Biochemist: The target is PTS fructose transporter subunit IIB from Eubacteriales: MKKIRILSVCGSGTISSAMISQKLAEALRAEGYEMDAVEVNNGQIQNALAAAKYDCICYASPVHGDFDIPCINAIGLLTGMDEEGVIEAVLEVAKSLQ

The starting nanobody is: QVQLVESGGSLVQPGGSLRLSCAASGRTKSIQIMGWFRQAPGKEREFVAAIRLLGGSTNYADSAKGRFTLSRDNTKNTVYLQMNSLKPDDTAVYYCAATKDLNSTTLAENYDYWGQGTQVTVSS

In silico complex, binder last:
Amino acid sequence: MKKIRILSVCGSGTISSAMISQKLAEALRAEGYEMDAVEVNNGQIQNALAAAKYDCICYASPVHGDFDIPCINAIGLLTGMDEEGVIEAVLEVAKSLQ
Amino acid sequence: QVQLVESGGSLVQPGGSLRLSCAASGRTKSIQIMGWFRQAPGKEREFVAAIRLLGGSTNYADSAKGRFTLSRDNTKNTVYLQMNSLKPDDTAVYYCAATKDLNSTTLAENYDYWGQGTQVTVSS
Repeated sequence: MKKIRILSVCGSGTISSAMISQKLAEALRAEGYEMDAVEVNNGQIQNALAAAKYDCICYASPVHGDFDIPCINAIGLLTGMDEEGVIEAVLEVAKSLQ
Repeated sequence: QVQLVESGGSLVQPGGSLRLSCAASGRTKSIQIMGWFRQAPGKEREFVAAIRLLGGSTNYADSAKGRFTLSRDNTKNTVYLQMNSLKPDDTAVYYCAATKDLNSTTLAENYDYWGQGTQVTVSS
């Protein structure tokens, strides 16, 4: 099974992070990918990036700075207003790994 | 820090063609989408076209579909906007823009970096 490693950033509420992870994992599994996700708040981003490698950052609260891996604004998964756009972007990252 | 430099703006006759370029420099690894907006006098800046650098998918405003083609040069972090069948309504300052977010968007406020603009004039 192909893997994608996601740093999931939420500034509040572990329920919000869990909902994002569940929706992404379900969509990725349907396309043959296994998701490994680590959930952090905004203050933990740089330490997490230093400690492990990730394929993208999915965030529900604004992140600052320039990153060497793609960022994906995941608020559309929480609101339900653009779930397909978020999932499509994550799948694009997953496909690039092969 | 990313710098965007546009070129190629000119005066052309209706029905003519023009190719705009935008070169990105600096910390270009952070860029995920590059695109073009335009602003005519007295109007708000509007989306024209964007390309996702990962995978190369493109998105065009309705006013650009069928006439404009966005492409890129992977080796130089440069995007091109080929504009065909130009009309007086295409007269505007054209701005290159880029964002770190991979999500496609037509909203100017979602773009992190902007060029200084290049003037395109289509004379009637």

Structural biologist: All structures and binding outcomes here are computed predictions, not measurements.

Biochemist: Consider Arg27Tyr+Ser104Arg, numbering sequentially along the chain. Does it raise, lower or preserve binding?

Structural biologist: It raises predicted binding and becomes the template. In CDR1, Tyr27 still lies against the target's Asp66 and Phe67, loses arginine's hydrogen bond to the Asp66 backbone, and replaces the Asp68 salt bridge with a hydrogen bond. CDR3 position 104 makes no steady contact before or after, so the gain has no obvious source.

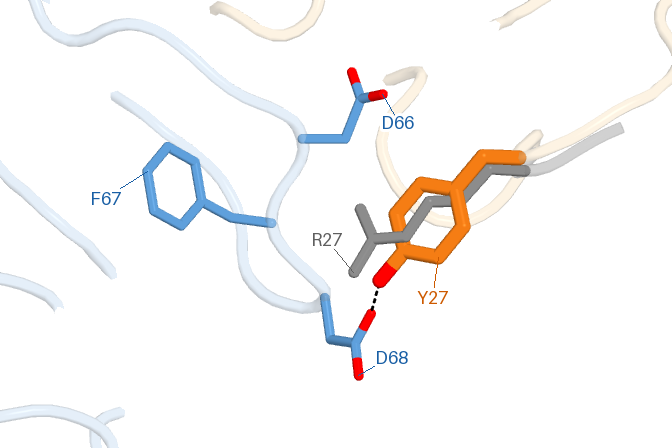
Arg27Tyr by target Asp66, Phe67 and Asp68, with the old side chain gray, the new orange and target residues blue. Only one of the repeated predictions is pictured each time, with dashes for its possible hydrogen bonds; the description keeps to bonds found in a majority of the models.

Biochemist: Does the Arg52Gln+Gly55Phe variant hold on as well as before?

Structural biologist: No, far less well in the model, which finds no reliable pose. In CDR2, Arg52 forms a salt bridge with the target's Glu88, impossible for neutral glutamine. Phenylalanine may also crowd the helix where Gly55 grazes the target's Glu92.

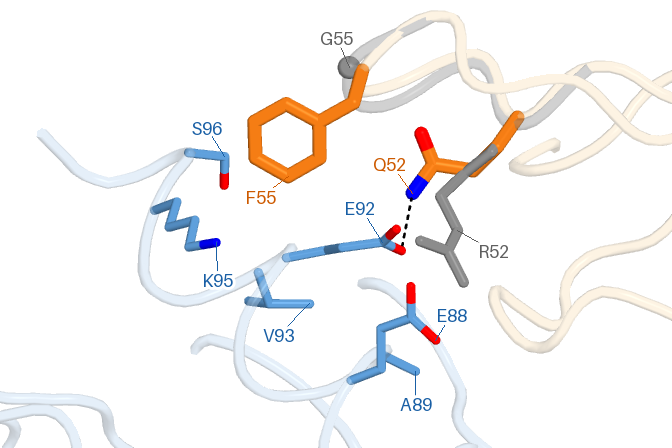
Arg52Gln+Gly55Phe by target Glu88 and Glu92.

Biochemist: How does Asp101Phe+Asn103Ser affect recognition?

Structural biologist: Predicted recognition suffers badly, leaving no convincing complex. In the template's CDR3, Asp101 hydrogen-bonds to the target's Tyr59, while Asn103 rests on its Ile72 and bonds to its Asn73 backbone. Serine may be too short, or phenylalanine too bulky.

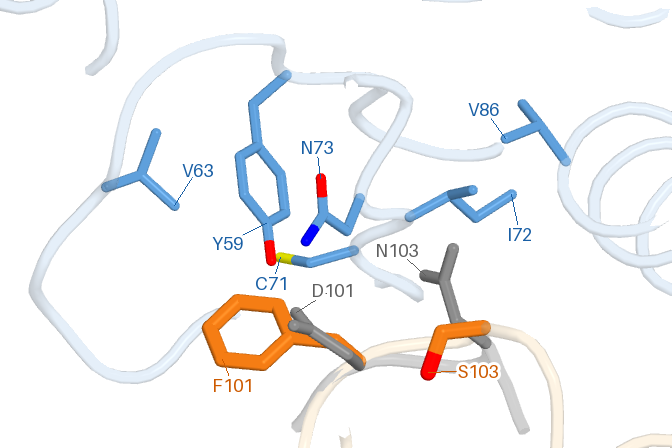
Asp101Phe+Asn103Ser by target Tyr59, Ile72 and Asn73.

Biochemist: Would Gln32Phe+Leu54Val bind less well than the template?

Structural biologist: No, it is predicted to bind better, and both swaps carry forward. In CDR1, Gln32 touches only the target's Pro70, whereas Phe32 spreads across Asp68, Ile69 and Pro70, a largely nonpolar surface suited to a ring. In CDR2, Val54 keeps leucine's contact with the target's Val93 but releases Glu92 and Ser96, and the binder's Ser57 gains hydrogen bonds to Glu92. Either swap could drive the improvement.

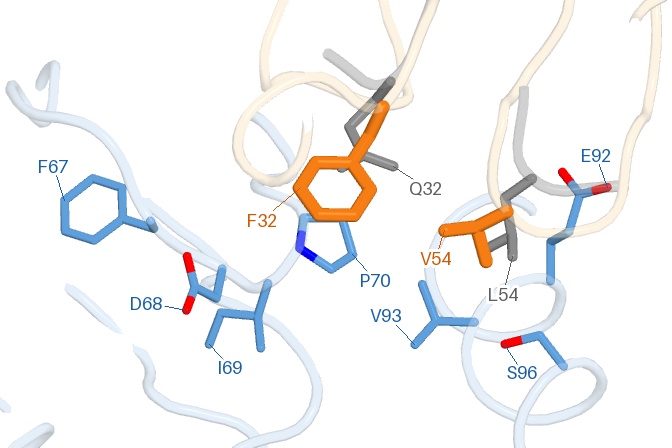
Gln32Phe+Leu54Val by target Asp68 to Pro70, Glu92, Val93 and Ser96.

Biochemist: Is Phe32Tyr+Val54Leu a gain-of-affinity change?

Structural biologist: No, predicted affinity falls sharply, with no dependable pose. It adds a hydroxyl to the ring on the target's Pro70 loop and restores the longer leucine by its Val93. Earlier templates accommodate that leucine, so the old contacts offer no clear explanation.

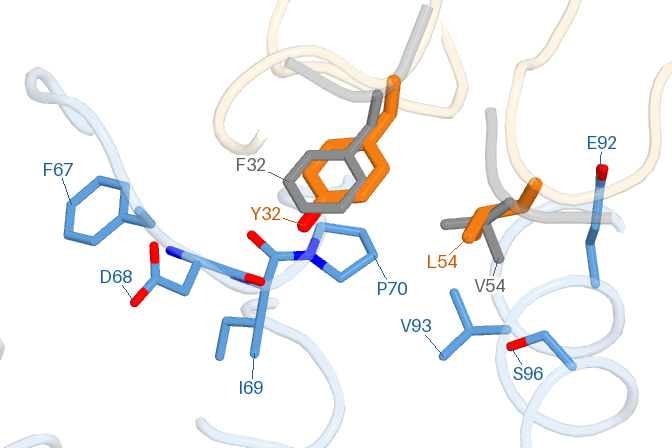
Phe32Tyr+Val54Leu by target Ile69, Pro70 and Val93.

Biochemist: Consider Tyr27Val+Lys100His. Does binding rise, fall or hold?

Structural biologist: It falls steeply in the prediction, and placement becomes uncertain. Valine cannot make Tyr27's hydrogen bond to the target's Asp68. CDR3's Lys100 lies along the target's Val63 and Cys71, bonding backbone to backbone with the latter, and a stiffer histidine may fit poorly there.

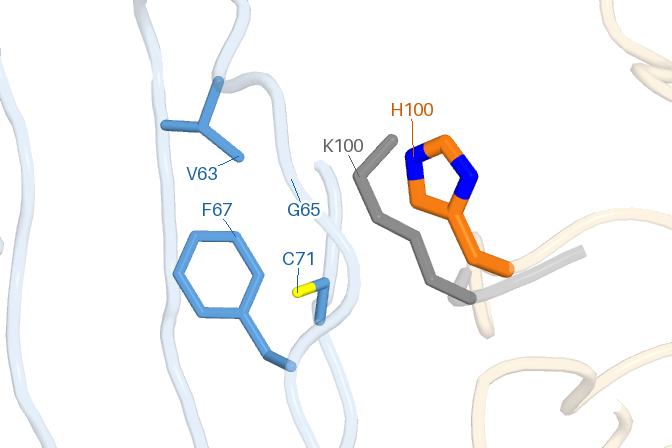
Lys100His by target Val63 and Cys71.

Biochemist: Does Tyr27Phe+Ser57Glu keep its grip?

Structural biologist: No, the modelled grip is much weaker, without a credible pose. Phenylalanine lacks the hydroxyl that Tyr27 can offer the target's Asp68. Glu57 puts a negative charge where serine bonds to the target's Glu92, so repulsion is plausible too.

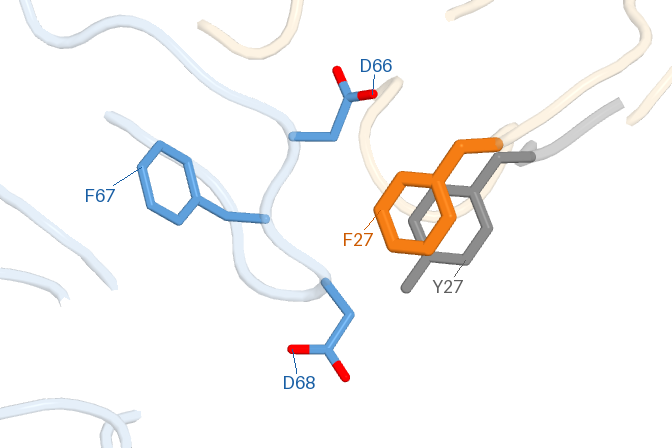
Tyr27Phe by target Asp66, Phe67 and Asp68.

Biochemist: Could you help me understand how Ser57Pro+Leu102Val affects recognition?

Structural biologist: Recognition is predicted to suffer greatly, and no arrangement is trustworthy. Proline has neither a hydroxyl nor a backbone NH to offer the target's Glu92. CDR3's Leu102 nestles against the target's Pro70 and Ile72 and pairs with its Cys71 backbone, and valine may underfill that space.

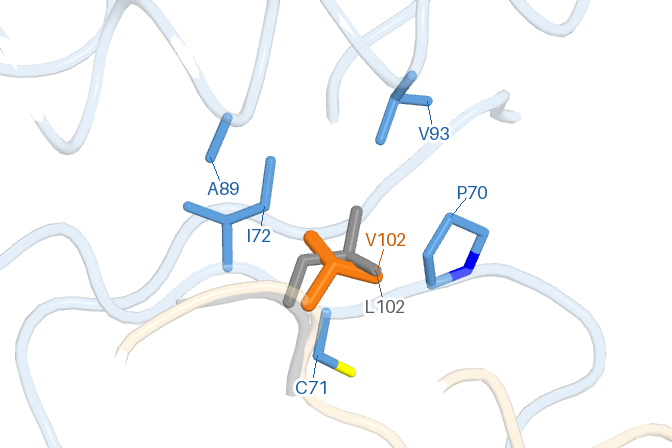
Leu102Val by target Pro70, Cys71 and Ile72.

Biochemist: Would Phe32Asn+Lys100Trp bind less well than the template?

Structural biologist: Yes, far less well by prediction, with no settled pose. Small, polar asparagine probably cannot replace the ring over the target's Ile69 and Pro70, and tryptophan may be too broad for lysine's place by its Val63 and Cys71.

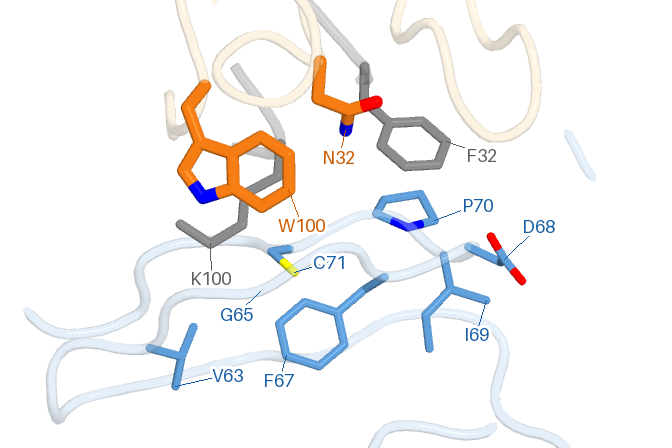
Phe32Asn+Lys100Trp by target Val63, Ile69, Pro70 and Cys71.

Biochemist: Does Phe32Tyr+Thr99Asp gain affinity?

Structural biologist: No, predicted affinity is about unchanged, so the template stays. Tyr32 keeps the packing on the target's Ile69 and Pro70 and adds hydrogen bonds to its backbone from Phe67 to Ile69. The binder's Lys100 lets go of the target's Cys71, perhaps offsetting that. CDR3 position 99 has no steady contact either way.

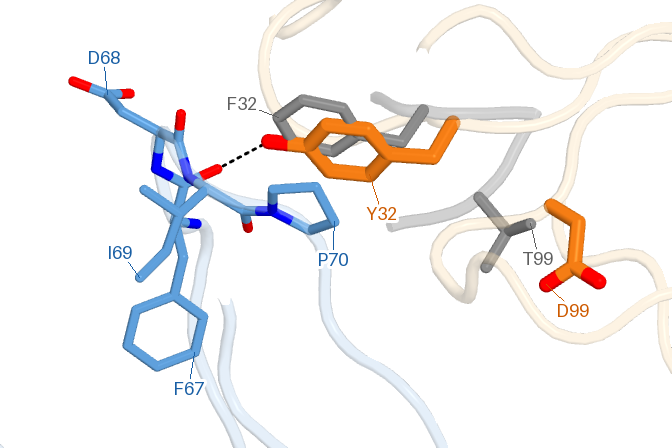
Phe32Tyr+Thr99Asp by target Phe67 to Pro70.

Biochemist: Consider Phe32Leu+Arg104Asn. Is binding raised, lowered or preserved?

Structural biologist: Greatly lowered in the model, which cannot place the binder reliably. Leucine lacks the flat face that Phe32 lays over the target's Pro70 loop. Arg104, which touches the target's Asn73 in this template, loses both reach and charge. Either loss could matter.

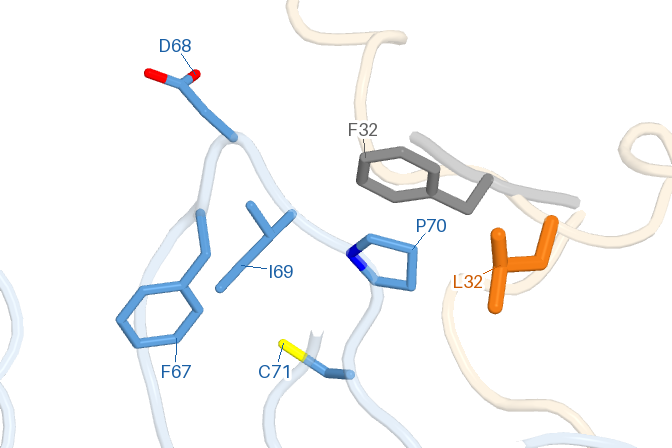
Phe32Leu by target Asp68, Ile69 and Pro70.

Biochemist: Does Phe32Tyr+Tyr113Asp hold on as well as the template?

Structural biologist: No, its predicted hold is far poorer, with no convincing pose. CDR3's Tyr113 hydrogen-bonds to the target's Asp66, which aspartate would probably repel. Tyr32 is tolerated alongside Asp99, so suspicion leans toward Asp113, although Tyr32 also fails alongside Leu54.

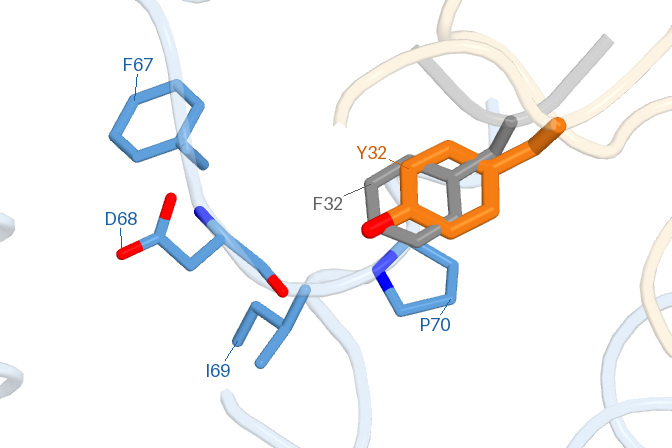
Phe32Tyr by target Phe67 to Pro70.

Biochemist: What does Asp101Ser+Asn103Gln do to recognition?

Structural biologist: Predicted recognition suffers heavily, though a pose remains. Ser101 loses aspartate's bond to the target's Tyr59 and only brushes Cys71 and Asn73. Gln103 abandons the target's Asn73 backbone and bonds to Asp82 instead, suggesting the longer amide overshoots.

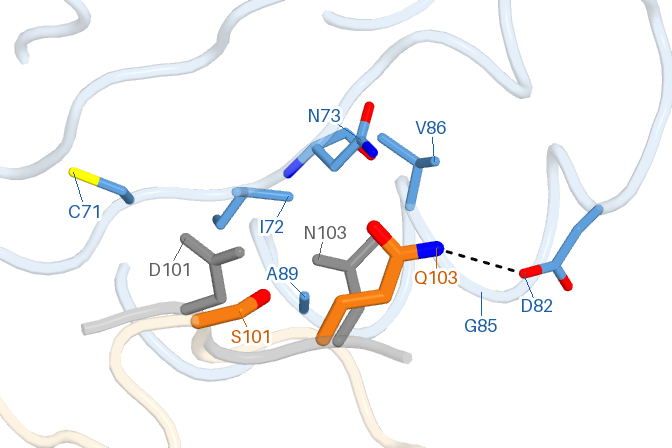
Asp101Ser+Asn103Gln by target Cys71, Asn73 and Asp82.

Biochemist: Would Ser30Tyr+Leu102Asn bind less well?

Structural biologist: Yes, much less well in the prediction, and the pose is unresolved. Tyrosine adds bulk where CDR1's Ser30 sits against the target's Asp66. Asparagine brings a polar amide to the target's nonpolar Pro70 and Ile72, probably a poor match.

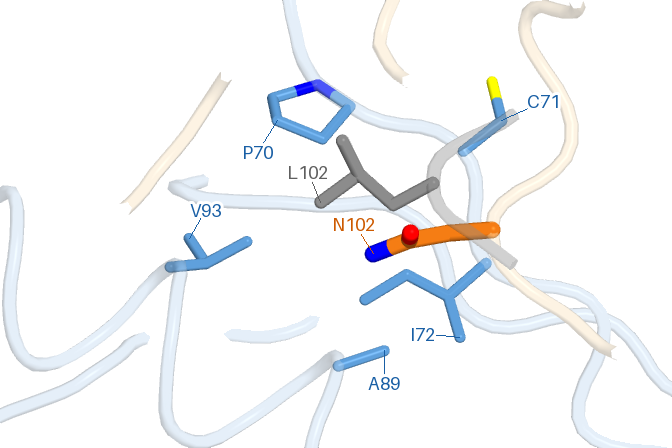
Leu102Asn by target Pro70, Cys71 and Ile72.

Biochemist: Is Asp101Val+Leu102Phe a gain-of-affinity change?

Structural biologist: Yes, predicted affinity improves, making this the template. Phe102 keeps leucine's contacts with the target's Pro70, Cys71 and Ile72 and extends to Ala89, Glu92 and Val93, bridging strand and helix. Val101 gives up the bond to the target's Tyr59 and makes only glancing contact. The binder's Lys100 trades the target's Cys71 for a salt bridge with Asp66, and Val54 leaves Val93. The larger ring probably helps, though the swaps come together.

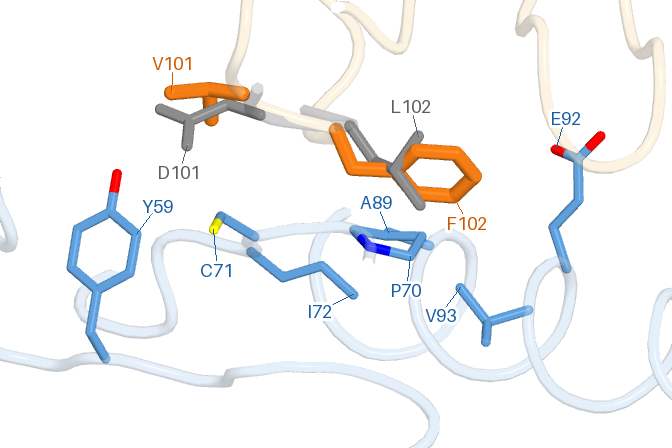
Asp101Val+Leu102Phe by target Tyr59, Pro70, Ile72, Ala89 and Val93.

Biochemist: Consider Arg52Lys+Asn103Ile. Does it raise, lower or preserve binding?

Structural biologist: It lowers predicted binding drastically, leaving no reliable pose. Arg52 now pairs with both Glu88 and Glu92 on the target, which lysine may struggle to span despite its charge. Isoleucine's side chain cannot make Asn103's bond to the target's Asn73 backbone.

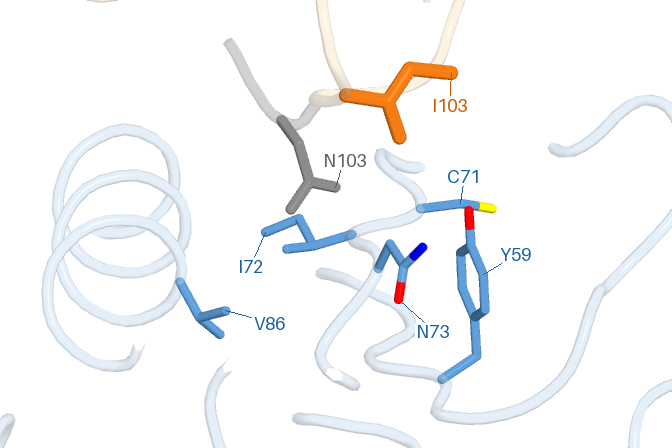
Asn103Ile by target Ile72 and Asn73.

Biochemist: Does Lys29Val+Ser30Lys hold on as well as before?

Structural biologist: No, it is predicted to hold less well. In CDR1, Val29 loses lysine's faint contact with the target's Phe67 and Asp68. Lys30 rests on the target's Asp68 where serine favors Asp66, and the binder's Phe32 loses Asp68, possibly displaced by the long side chain.

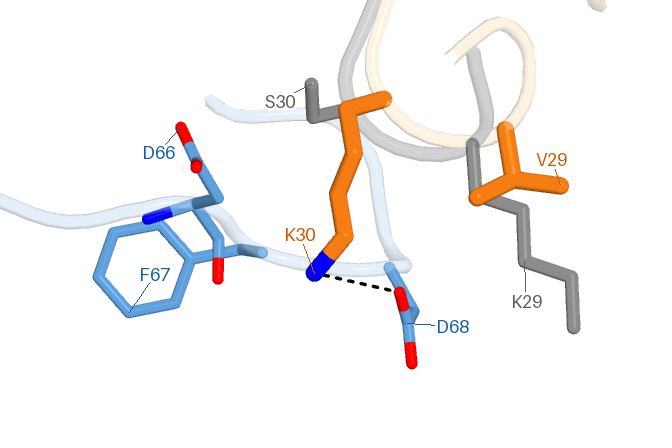
Lys29Val+Ser30Lys by target Asp66, Phe67 and Asp68.

Biochemist: Which design comes out best?

Structural biologist: The one carrying Arg27Tyr+Gln32Phe+Leu54Val+Asp101Val+Leu102Phe+Ser104Arg, with a confidently modelled interface and far better predicted binding than the start: QVQLVESGGSLVQPGGSLRLSCAASGYTKSIFIMGWFRQAPGKEREFVAAIRLVGGSTNYADSAKGRFTLSRDNTKNTVYLQMNSLKPDDTAVYYCAATKVFNRTTLAENYDYWGQGTQVTVSS

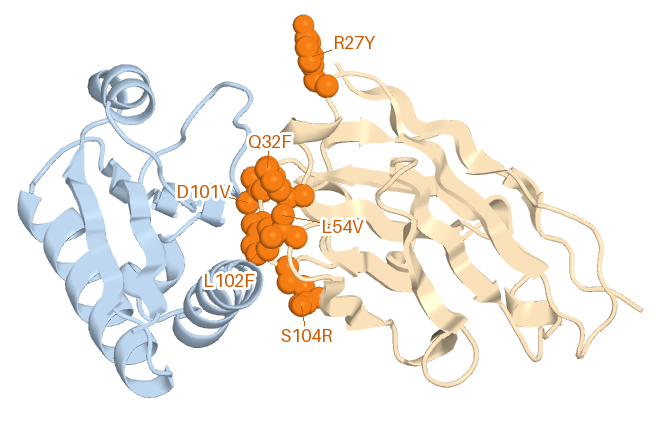
The final complex, target pale blue and binder pale orange, with side chains that differ from the start as orange spheres.

Biochemist: What does this target want from a binder?

Structural biologist: The predictions favor aromatic rings at binder positions 32 and 102, one over the target's Asp68 to Pro70 loop, the other between its Ile72 and the helix bearing Ala89 and Val93. Positive charges flank them: Arg52 and, in the final model, Arg104 pair with the target's Glu88 and Glu92, and Lys100 with its Asp66. Hydrogen bonds join the binder's Gly56 and Ser57 to the target's Glu92, Asn103 to its Asn73 backbone, and the Phe102 backbone to its Cys71. Small Ser30 suits the spot by the target's Asp66, while Tyr27, Val54 and Val101 carry forward without prominent final contacts.

The predictions disfavor smaller or polar side chains in place of the rings, acids facing the target's acids, bulk at binder positions 30 and 100, and replacing Arg52 or Asn103. Since every swap comes with a partner, each of these preferences remains an inference.